# Redesigning a nanobody against a bacterial nucleotidyltransferase domain

The target was a bacterial nucleotidyltransferase domain-containing protein.

Target sequence: MDQREAIIIAQQYVDLVNQIYPVKQAFLFGSFAKGNSHLDSDIDIALVLDRSEDIMEKQIAMMKLRRNIDLRIEPHPFIVQDFQSSNPVAHEIMKYGIEIGKVAA

Starting nanobody, numbered sequentially along the chain: QVQLVESGGGLVQPGGSLRLSCAASGFTFRDYTMNWYRQVPGQGLEWVTSITTDGSTYYADSVKGRFTVSRDNPKSTVSLQMNSLKPEDTGVYYCMAFNIFGRSAMHWGQGTQVTVSS

Modelled complex:
Amino acid sequence: MDQREAIIIAQQYVDLVNQIYPVKQAFLFGSFAKGNSHLDSDIDIALVLDRSEDIMEKQIAMMKLRRNIDLRIEPHPFIVQDFQSSNPVAHEIMKYGIEIGKVAA
Amino acid sequence: QVQLVESGGGLVQPGGSLRLSCAASGFTFRDYTMNWYRQVPGQGLEWVTSITTDGSTYYADSVKGRFTVSRDNPKSTVSLQMNSLKPEDTGVYYCMAFNIFGRSAMHWGQGTQVTVSS
Repeated sequence: MDQREAIIIAQQYVDLVNQIYPVKQAFLFGSFAKGNSHLDSDIDIALVLDRSEDIMEKQIAMMKLRRNIDLRIEPHPFIVQDFQSSNPVAHEIMKYGIEIGKVAA
Repeated sequence: QVQLVESGGGLVQPGGSLRLSCAASGFTFRDYTMNWYRQVPGQGLEWVTSITTDGSTYYADSVKGRFTVSRDNPKSTVSLQMNSLKPEDTGVYYCMAFNIFGRSAMHWGQGTQVTVSS
């Protein structure tokens, strides 16, 4: 699977999640984002969400939702407050990841 | 086999101190940014602190001046010194290893409980 295919899968997944939970931003990251994927590579997707008391329930639901798209998907939820450049993980994802946005009409 | 094992949690009074430790195995520890997150009752998972591969440290505003993160690359451990603990610091603390270019970019521990109560 190449990067273009991973972006298509990621977009399908983000659109599905956004129908249930508002997604503020999303990024494809990991080996597919750098274009150096392997057969066993995960499709790592960062999903930036509003803070909520039920984030653990949302994460479980997100893991179940990948079954409708691709089982290689690894969703990683972040809250908006933690997804800033002062958090070096968020900084790296913003710098090297591929933003997954709205599907163009 | 990747493992991250947190330890050092417990019950402590407000104003007290705890030191958390995270032992890592199954990956090249020095190449990963090490992070602490906490699951706060009713608020979900929030970022606490990070220590990068070059040893630079980063803290959430709520813990600056009270918490100190450190790493020991020869021992593959990251530690979190927590001083002046408050009831709002109560939660499950998770160690997380991150390398944006890793085969699996993110690894999580199982967590250790910290309870701050009188």

All structures and changes in binding described here were computed, not measured.

## CDR3 and the target's nonpolar surface

The first variant combined Phe98Val and Met106Lys, and was predicted to diminish binding sharply. In the binder's CDR3 loop, Phe98 had rested against target Phe29, Val89, Glu92 and Ile93, and Met106 against target Phe29, His76 and Phe78. The variant could not be placed reliably, perhaps because a smaller side chain and a new charge suited this mostly nonpolar surface poorly.

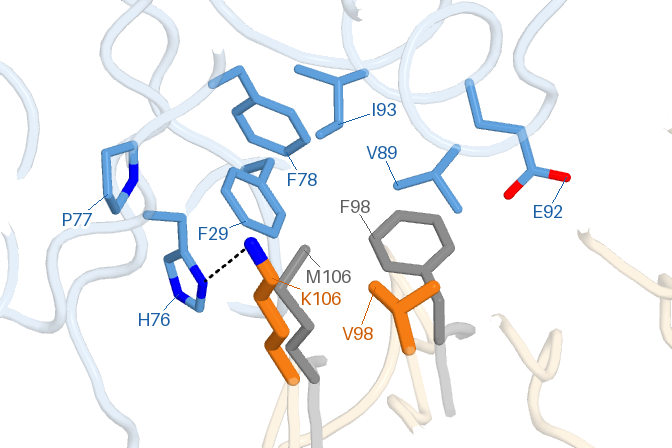
Phe98Val and Met106Lys near target Phe29, His76, Phe78 and Val89, with old side chains gray, new ones orange and target residues blue. Throughout, dashed lines are the polar contacts of just the one model drawn; a bond that most other predictions lack is treated as absent in the text.

Phe101Arg left predicted binding about the same. Phe101 had touched target Lys34 and Tyr96 and made a backbone hydrogen bond to Lys34, whereas arginine brought a like charge near that lysine. Binder Ile100 also lost its links to target Gly30 and Ile93. The tolerance suggested that the ring at 101 was dispensable, and the starting design stayed.

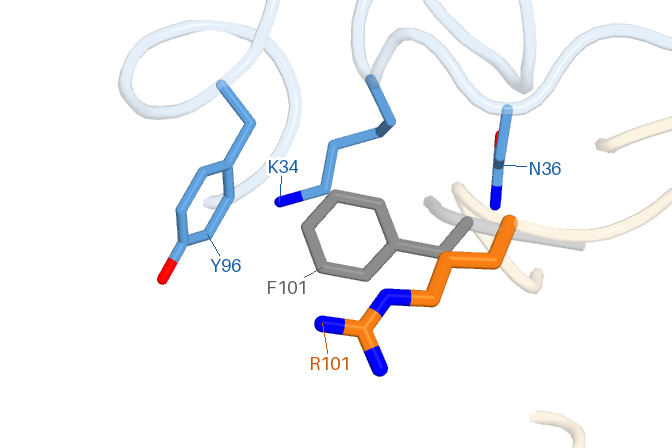
Phe101Arg beside target Lys34, Asn36 and Tyr96.

## CDR1 and target Pro88

Thr33Ile was predicted to boost binding and became the best design so far. The CDR1 threonine had only grazed target Val89, but isoleucine settled against target Pro88, whose nonpolar ring probably favored a hydrocarbon neighbor. Elsewhere, binder Gln43 gained a backbone hydrogen bond to target Arg51, while Ile100 lost its bond to target Gly30.

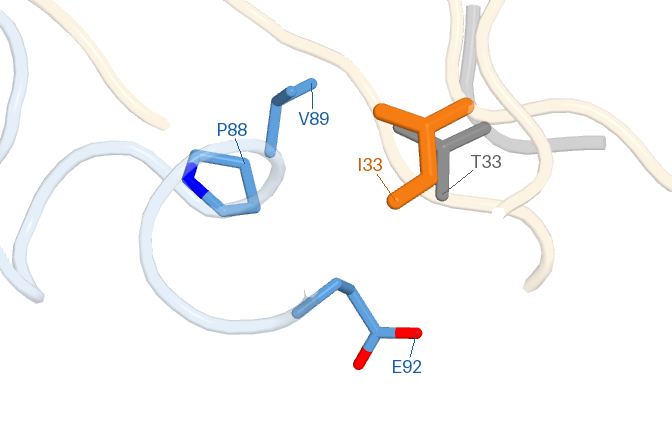
Thr33Ile with target Pro88, Val89 and Glu92.

With Ile33Arg and Ile100Val, the nanobody was less likely to bind, by the model. Arg33 traded the Pro88 contact for a salt bridge with target Glu92. The shorter Val100 no longer reached target Ile93, though it bonded to Gly30's backbone. In the framework, binder Gln43 and Glu46 lost their links to target Arg51. The new polar contacts apparently did not repay these losses.

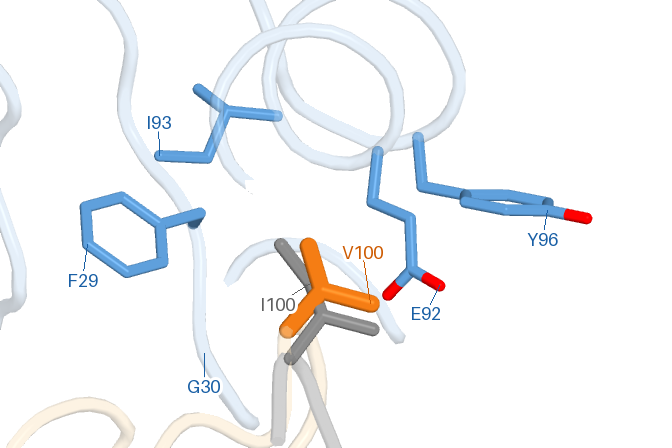
Ile100Val among target Phe29, Gly30, Glu92, Ile93 and Tyr96.

## CDR3 from target Asp42 to Tyr96

Ser104His with Ala105Pro boosted predicted binding, and both were carried forward. Serine had been only marginally in contact with target Asp42, whereas histidine hydrogen-bonded to it. Proline kept alanine's contact with target Phe29 and added Asp44. A longer polar reach or a stiffer loop could have helped, but neither replacement was tested alone.

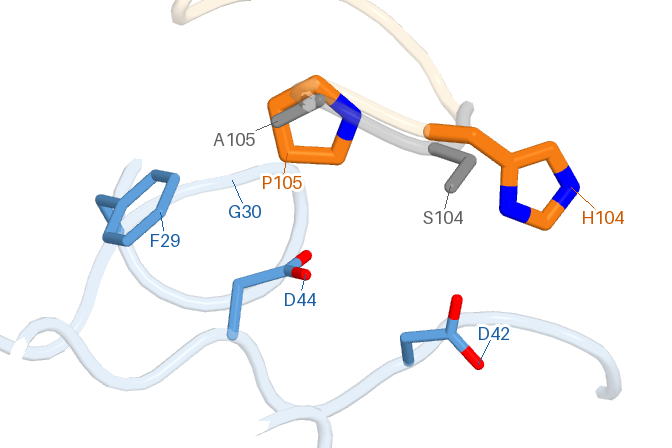
Ser104His and Ala105Pro beside target Phe29, Asp42 and Asp44.

Ile100Phe was predicted to diminish binding. The ring kept isoleucine's contacts with target Phe29, Ile93 and Tyr96 and reached Gly97, but both it and binder Phe98 lost touch with target Glu92. The larger side chain may have fitted awkwardly in the loop as it then stood.

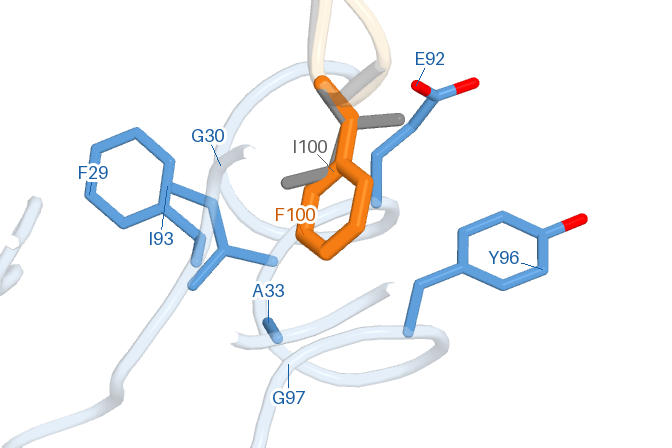
Ile100Phe among target Phe29, Glu92, Ile93, Tyr96 and Gly97.

## Around target Pro88 and Val89

A variant carrying Asn35Leu, Ser50Phe, Tyr58Arg and Phe101Leu was far less likely to bind, by the model. Ser50 and Tyr58 in CDR2 had flanked target Pro88, Asn35 in CDR1 had skimmed target Val89, and Phe101 had met target Lys34 and Tyr96. No dependable complex emerged. Bulk or charge beside Pro88 was a plausible cause, though the effects could not be separated.

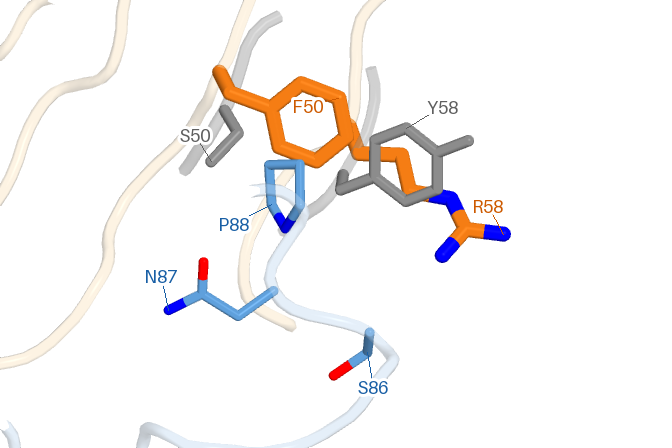
Ser50Phe and Tyr58Arg near target Ser86, Asn87 and Pro88.

Predicted binding fell steeply with Tyr58Trp and Phe98Asn. Tryptophan still lay against target Pro88, as tyrosine had. The small, polar Asn98, however, kept only target Val89 and gave up Phe29, Glu92 and Ile93, making that lost coverage the likelier explanation.

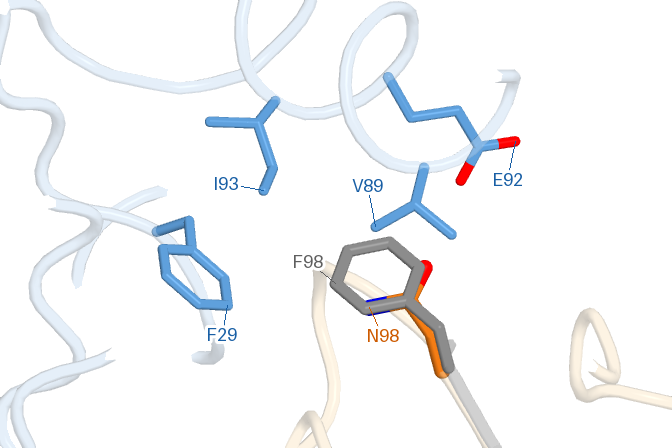
Phe98Asn with target Phe29, Val89, Glu92 and Ile93.

Ile33Lys and Met106Ser together were also predicted to diminish binding greatly. In the best design so far, Ile33 sat lightly by target Pro88, Val89 and Glu92, while Met106 covered target His76 and Phe78. The variant's position on the target was uncertain, plausibly because both sites had exchanged a hydrophobic side chain for a polar one.

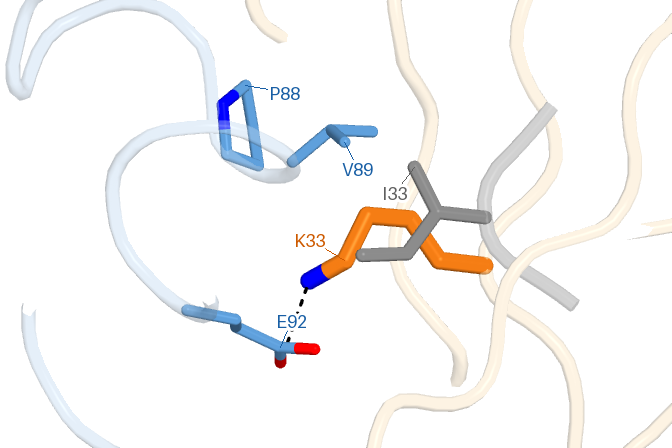
Ile33Lys near target Pro88, Val89 and Glu92.

Pairing Asn35Ile with Thr52Asp made binding much less likely, by the model. Ile35 reached target Pro88, but Asp52 in CDR2 lost threonine's contact with that proline and found no lasting partner. The nanobody shifted, and its framework Trp47 came away from target Asp82. A carboxylate was probably a poor match for the proline ring, although Ile35 could also have driven the movement.

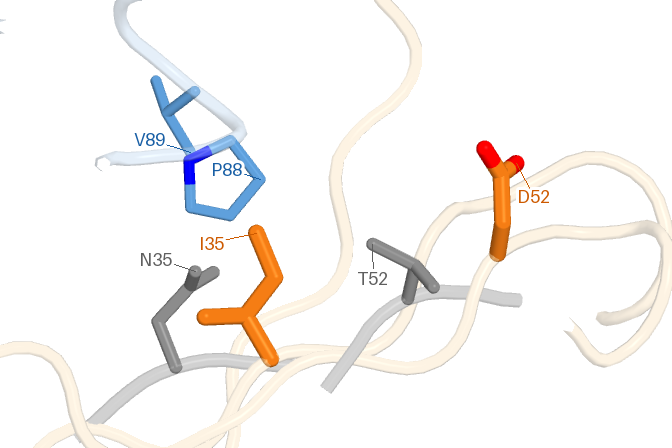
Asn35Ile and Thr52Asp by target Pro88 and Val89.

## The CDR3 tip and its neighbors

Ile100Phe, Phe101Gly, Gly102Ser and Met106Ile were jointly predicted to boost binding, giving a new best design so far. Phe100 retained isoleucine's target contacts, including Glu92, added Ala33 and Gly97, and made a backbone hydrogen bond with Gly30. Gly101 largely withdrew from target Lys34 and Tyr96, while Ser102 bonded to the backbone of target Ser31, where glycine had made no steady contact. Ile106 kept target His76 and exchanged Phe78 for Phe29. Binder Arg103 also gained hydrogen bonds to target His38 and the Asp42 backbone.

Since Ile100Phe alone had diminished predicted binding, its setting evidently mattered. A flexible glycine next door may have let the ring settle, but no single replacement could be credited.

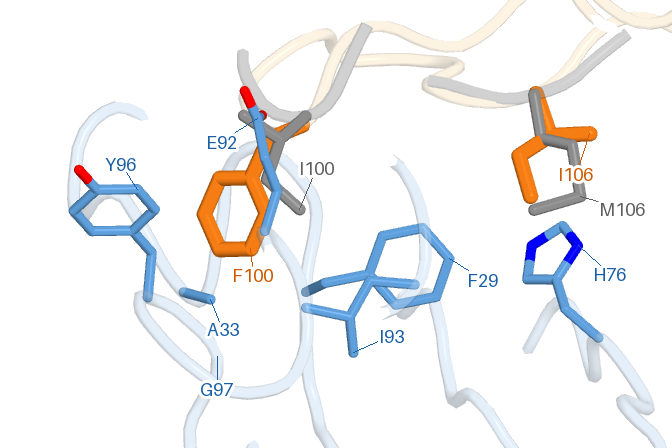
Ile100Phe and Met106Ile with target Phe29, Ala33, His76, Glu92 and Tyr96.

The model gave Phe98Leu with Ser102Pro a far lower likelihood of binding, and could not settle on an arrangement for the complex. Leucine removed the ring that had spanned target Phe29, Val89, Glu92 and Ile93. Proline, lacking a backbone NH and restricted in shape, may have disrupted Ser102's pairing with target Ser31.

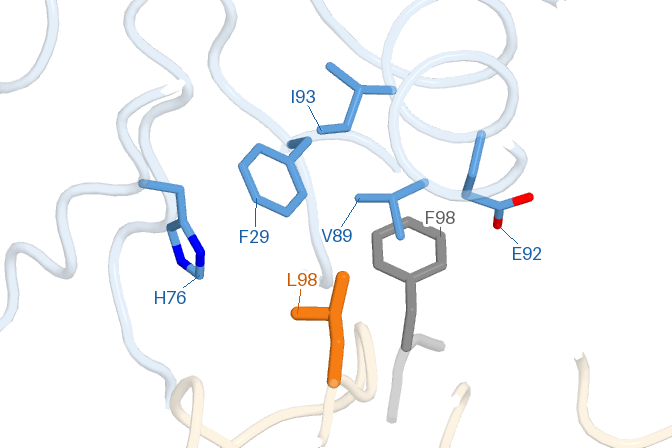
Phe98Leu near target Phe29, His76, Val89, Glu92 and Ile93.

Tyr58Leu plus Ser102Tyr was predicted to diminish binding substantially. Leu58 still touched target Pro88, and Tyr102 kept the backbone bond to target Ser31, so the local contacts did not explain the drop. Farther away, binder Gln43 and Glu46 lost target Arg51, and Arg103 lost its hydrogen bond to target His38.

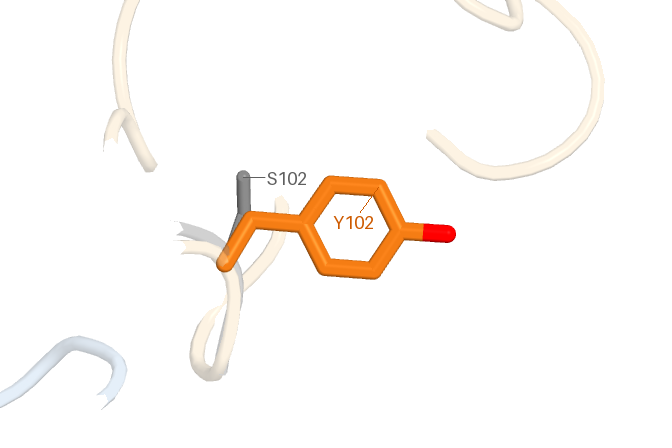
Ser102Tyr, with no target residue close enough to be drawn.

## Target Phe29, Glu92 and their surroundings

Phe98Trp and Phe100Tyr left the nanobody much less likely to bind, by the model. Trp98 hydrogen-bonded to target Glu92, and Tyr100 to the backbone of target Gly30, Tyr96 and Gly97. Yet Tyr100 lost target Ala33 and Ile93, and the binder's Glu46 salt bridge to target Arg51 and Ser102 bond to target Ser31 disappeared. Accommodating the larger, more polar rings may have displaced the loop.

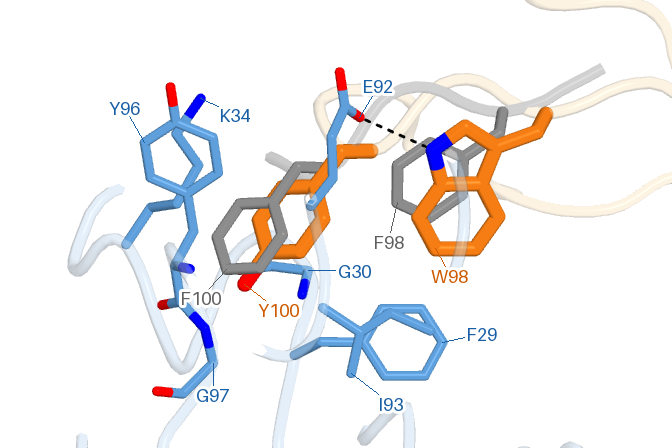
Phe98Trp and Phe100Tyr among target Phe29, Gly30, Glu92, Tyr96 and Gly97.

A large loss of predicted binding followed Phe100Leu, Gly101Arg, Arg103Thr and Ile106Leu. Leu100 held only target Phe29 and Tyr96, Arg101 put positive charge against target Lys34, and Leu106 kept target His76 but not Phe29. Thr103 gave up arginine's salt bridge with target Asp40 and its hydrogen bonds to His38 and Asp42. Arginine at 101 had been tolerated earlier, so the lost contacts seemed the likelier cause.

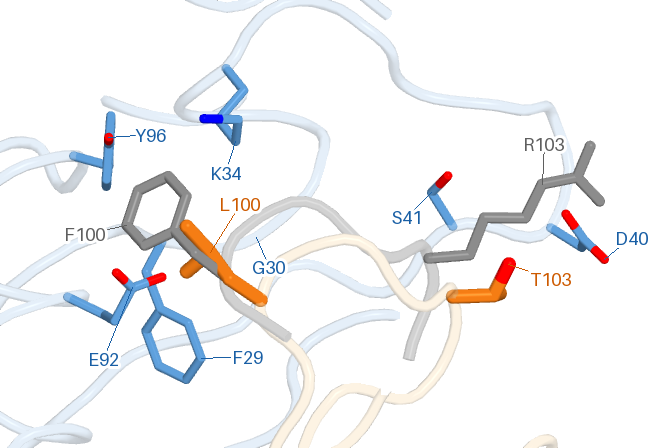
Phe100Leu and Arg103Thr near target Phe29, Asp40, Ser41 and Tyr96.

Asn35Ser with Phe98Trp was predicted to diminish binding markedly. Serine, like asparagine, only brushed target Val89. Trp98 kept phenylalanine's contacts and added a hydrogen bond to target Glu92, but binder Phe100 lost target Ile93 and Arg103 lost its bond to target His38. Similar losses in both Trp98 variants hinted that the larger ring disturbed its neighbors.

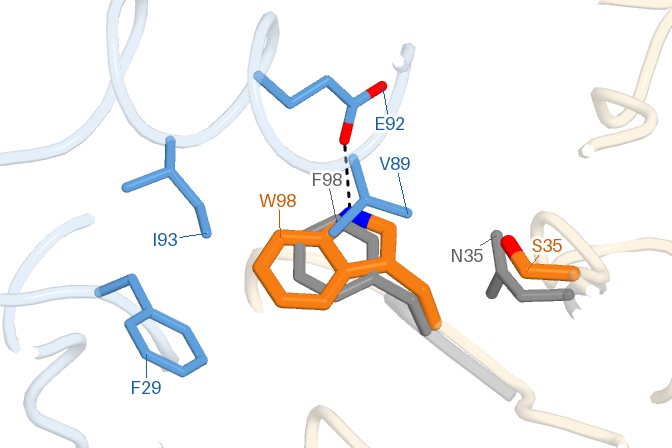
Asn35Ser and Phe98Trp with target Phe29, Val89, Glu92 and Ile93.

## The whole interface

The best design overall carried Thr33Ile, Ile100Phe, Phe101Gly, Gly102Ser, Ser104His, Ala105Pro and Met106Ile. It had a confidently modelled interface and was far more likely to bind than the starting nanobody, by the model.

Final sequence: QVQLVESGGGLVQPGGSLRLSCAASGFTFRDYIMNWYRQVPGQGLEWVTSITTDGSTYYADSVKGRFTVSRDNPKSTVSLQMNSLKPEDTGVYYCMAFNFGSRHPIHWGQGTQVTVSS

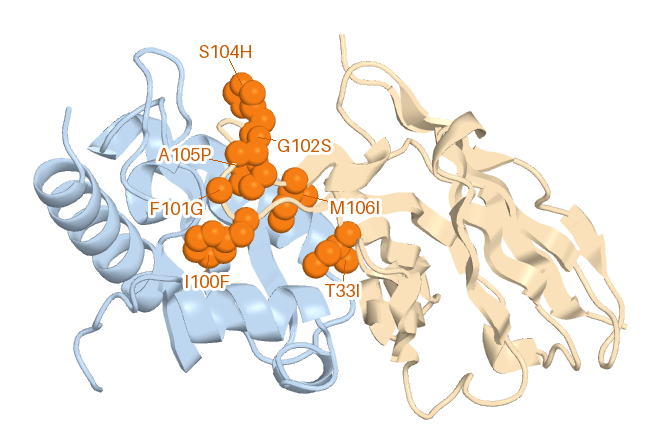
The final complex, with the target pale blue, the binder pale orange and side chains that differ from the start as orange spheres.

The predictions favored nonpolar coverage around target Phe29, Val89 and Ile93. Binder position 98 appeared to need phenylalanine: every variant that changed it fared far worse, though each carried another replacement. Phenylalanine at 100 was favored only alongside Gly101, Ser102 and Ile106. Position 106 suited a hydrophobic side chain against target His76, and target Pro88 suited binder Ile33 with the original Ser50, Thr52 and Tyr58.

Among polar contacts, the predictions favored binder Arg103 at target His38 and Asp40, His104 at target Asp42 with Pro105 beside it, and backbone pairing with target Gly30 and Ser31. In the framework, they favored keeping Glu46 at target Arg51 and Trp47 at target Asp82. They argued against new charges around target Pro88, small polar or charged residues at binder position 106, and hydrogen bonds gained at the expense of the surrounding fit.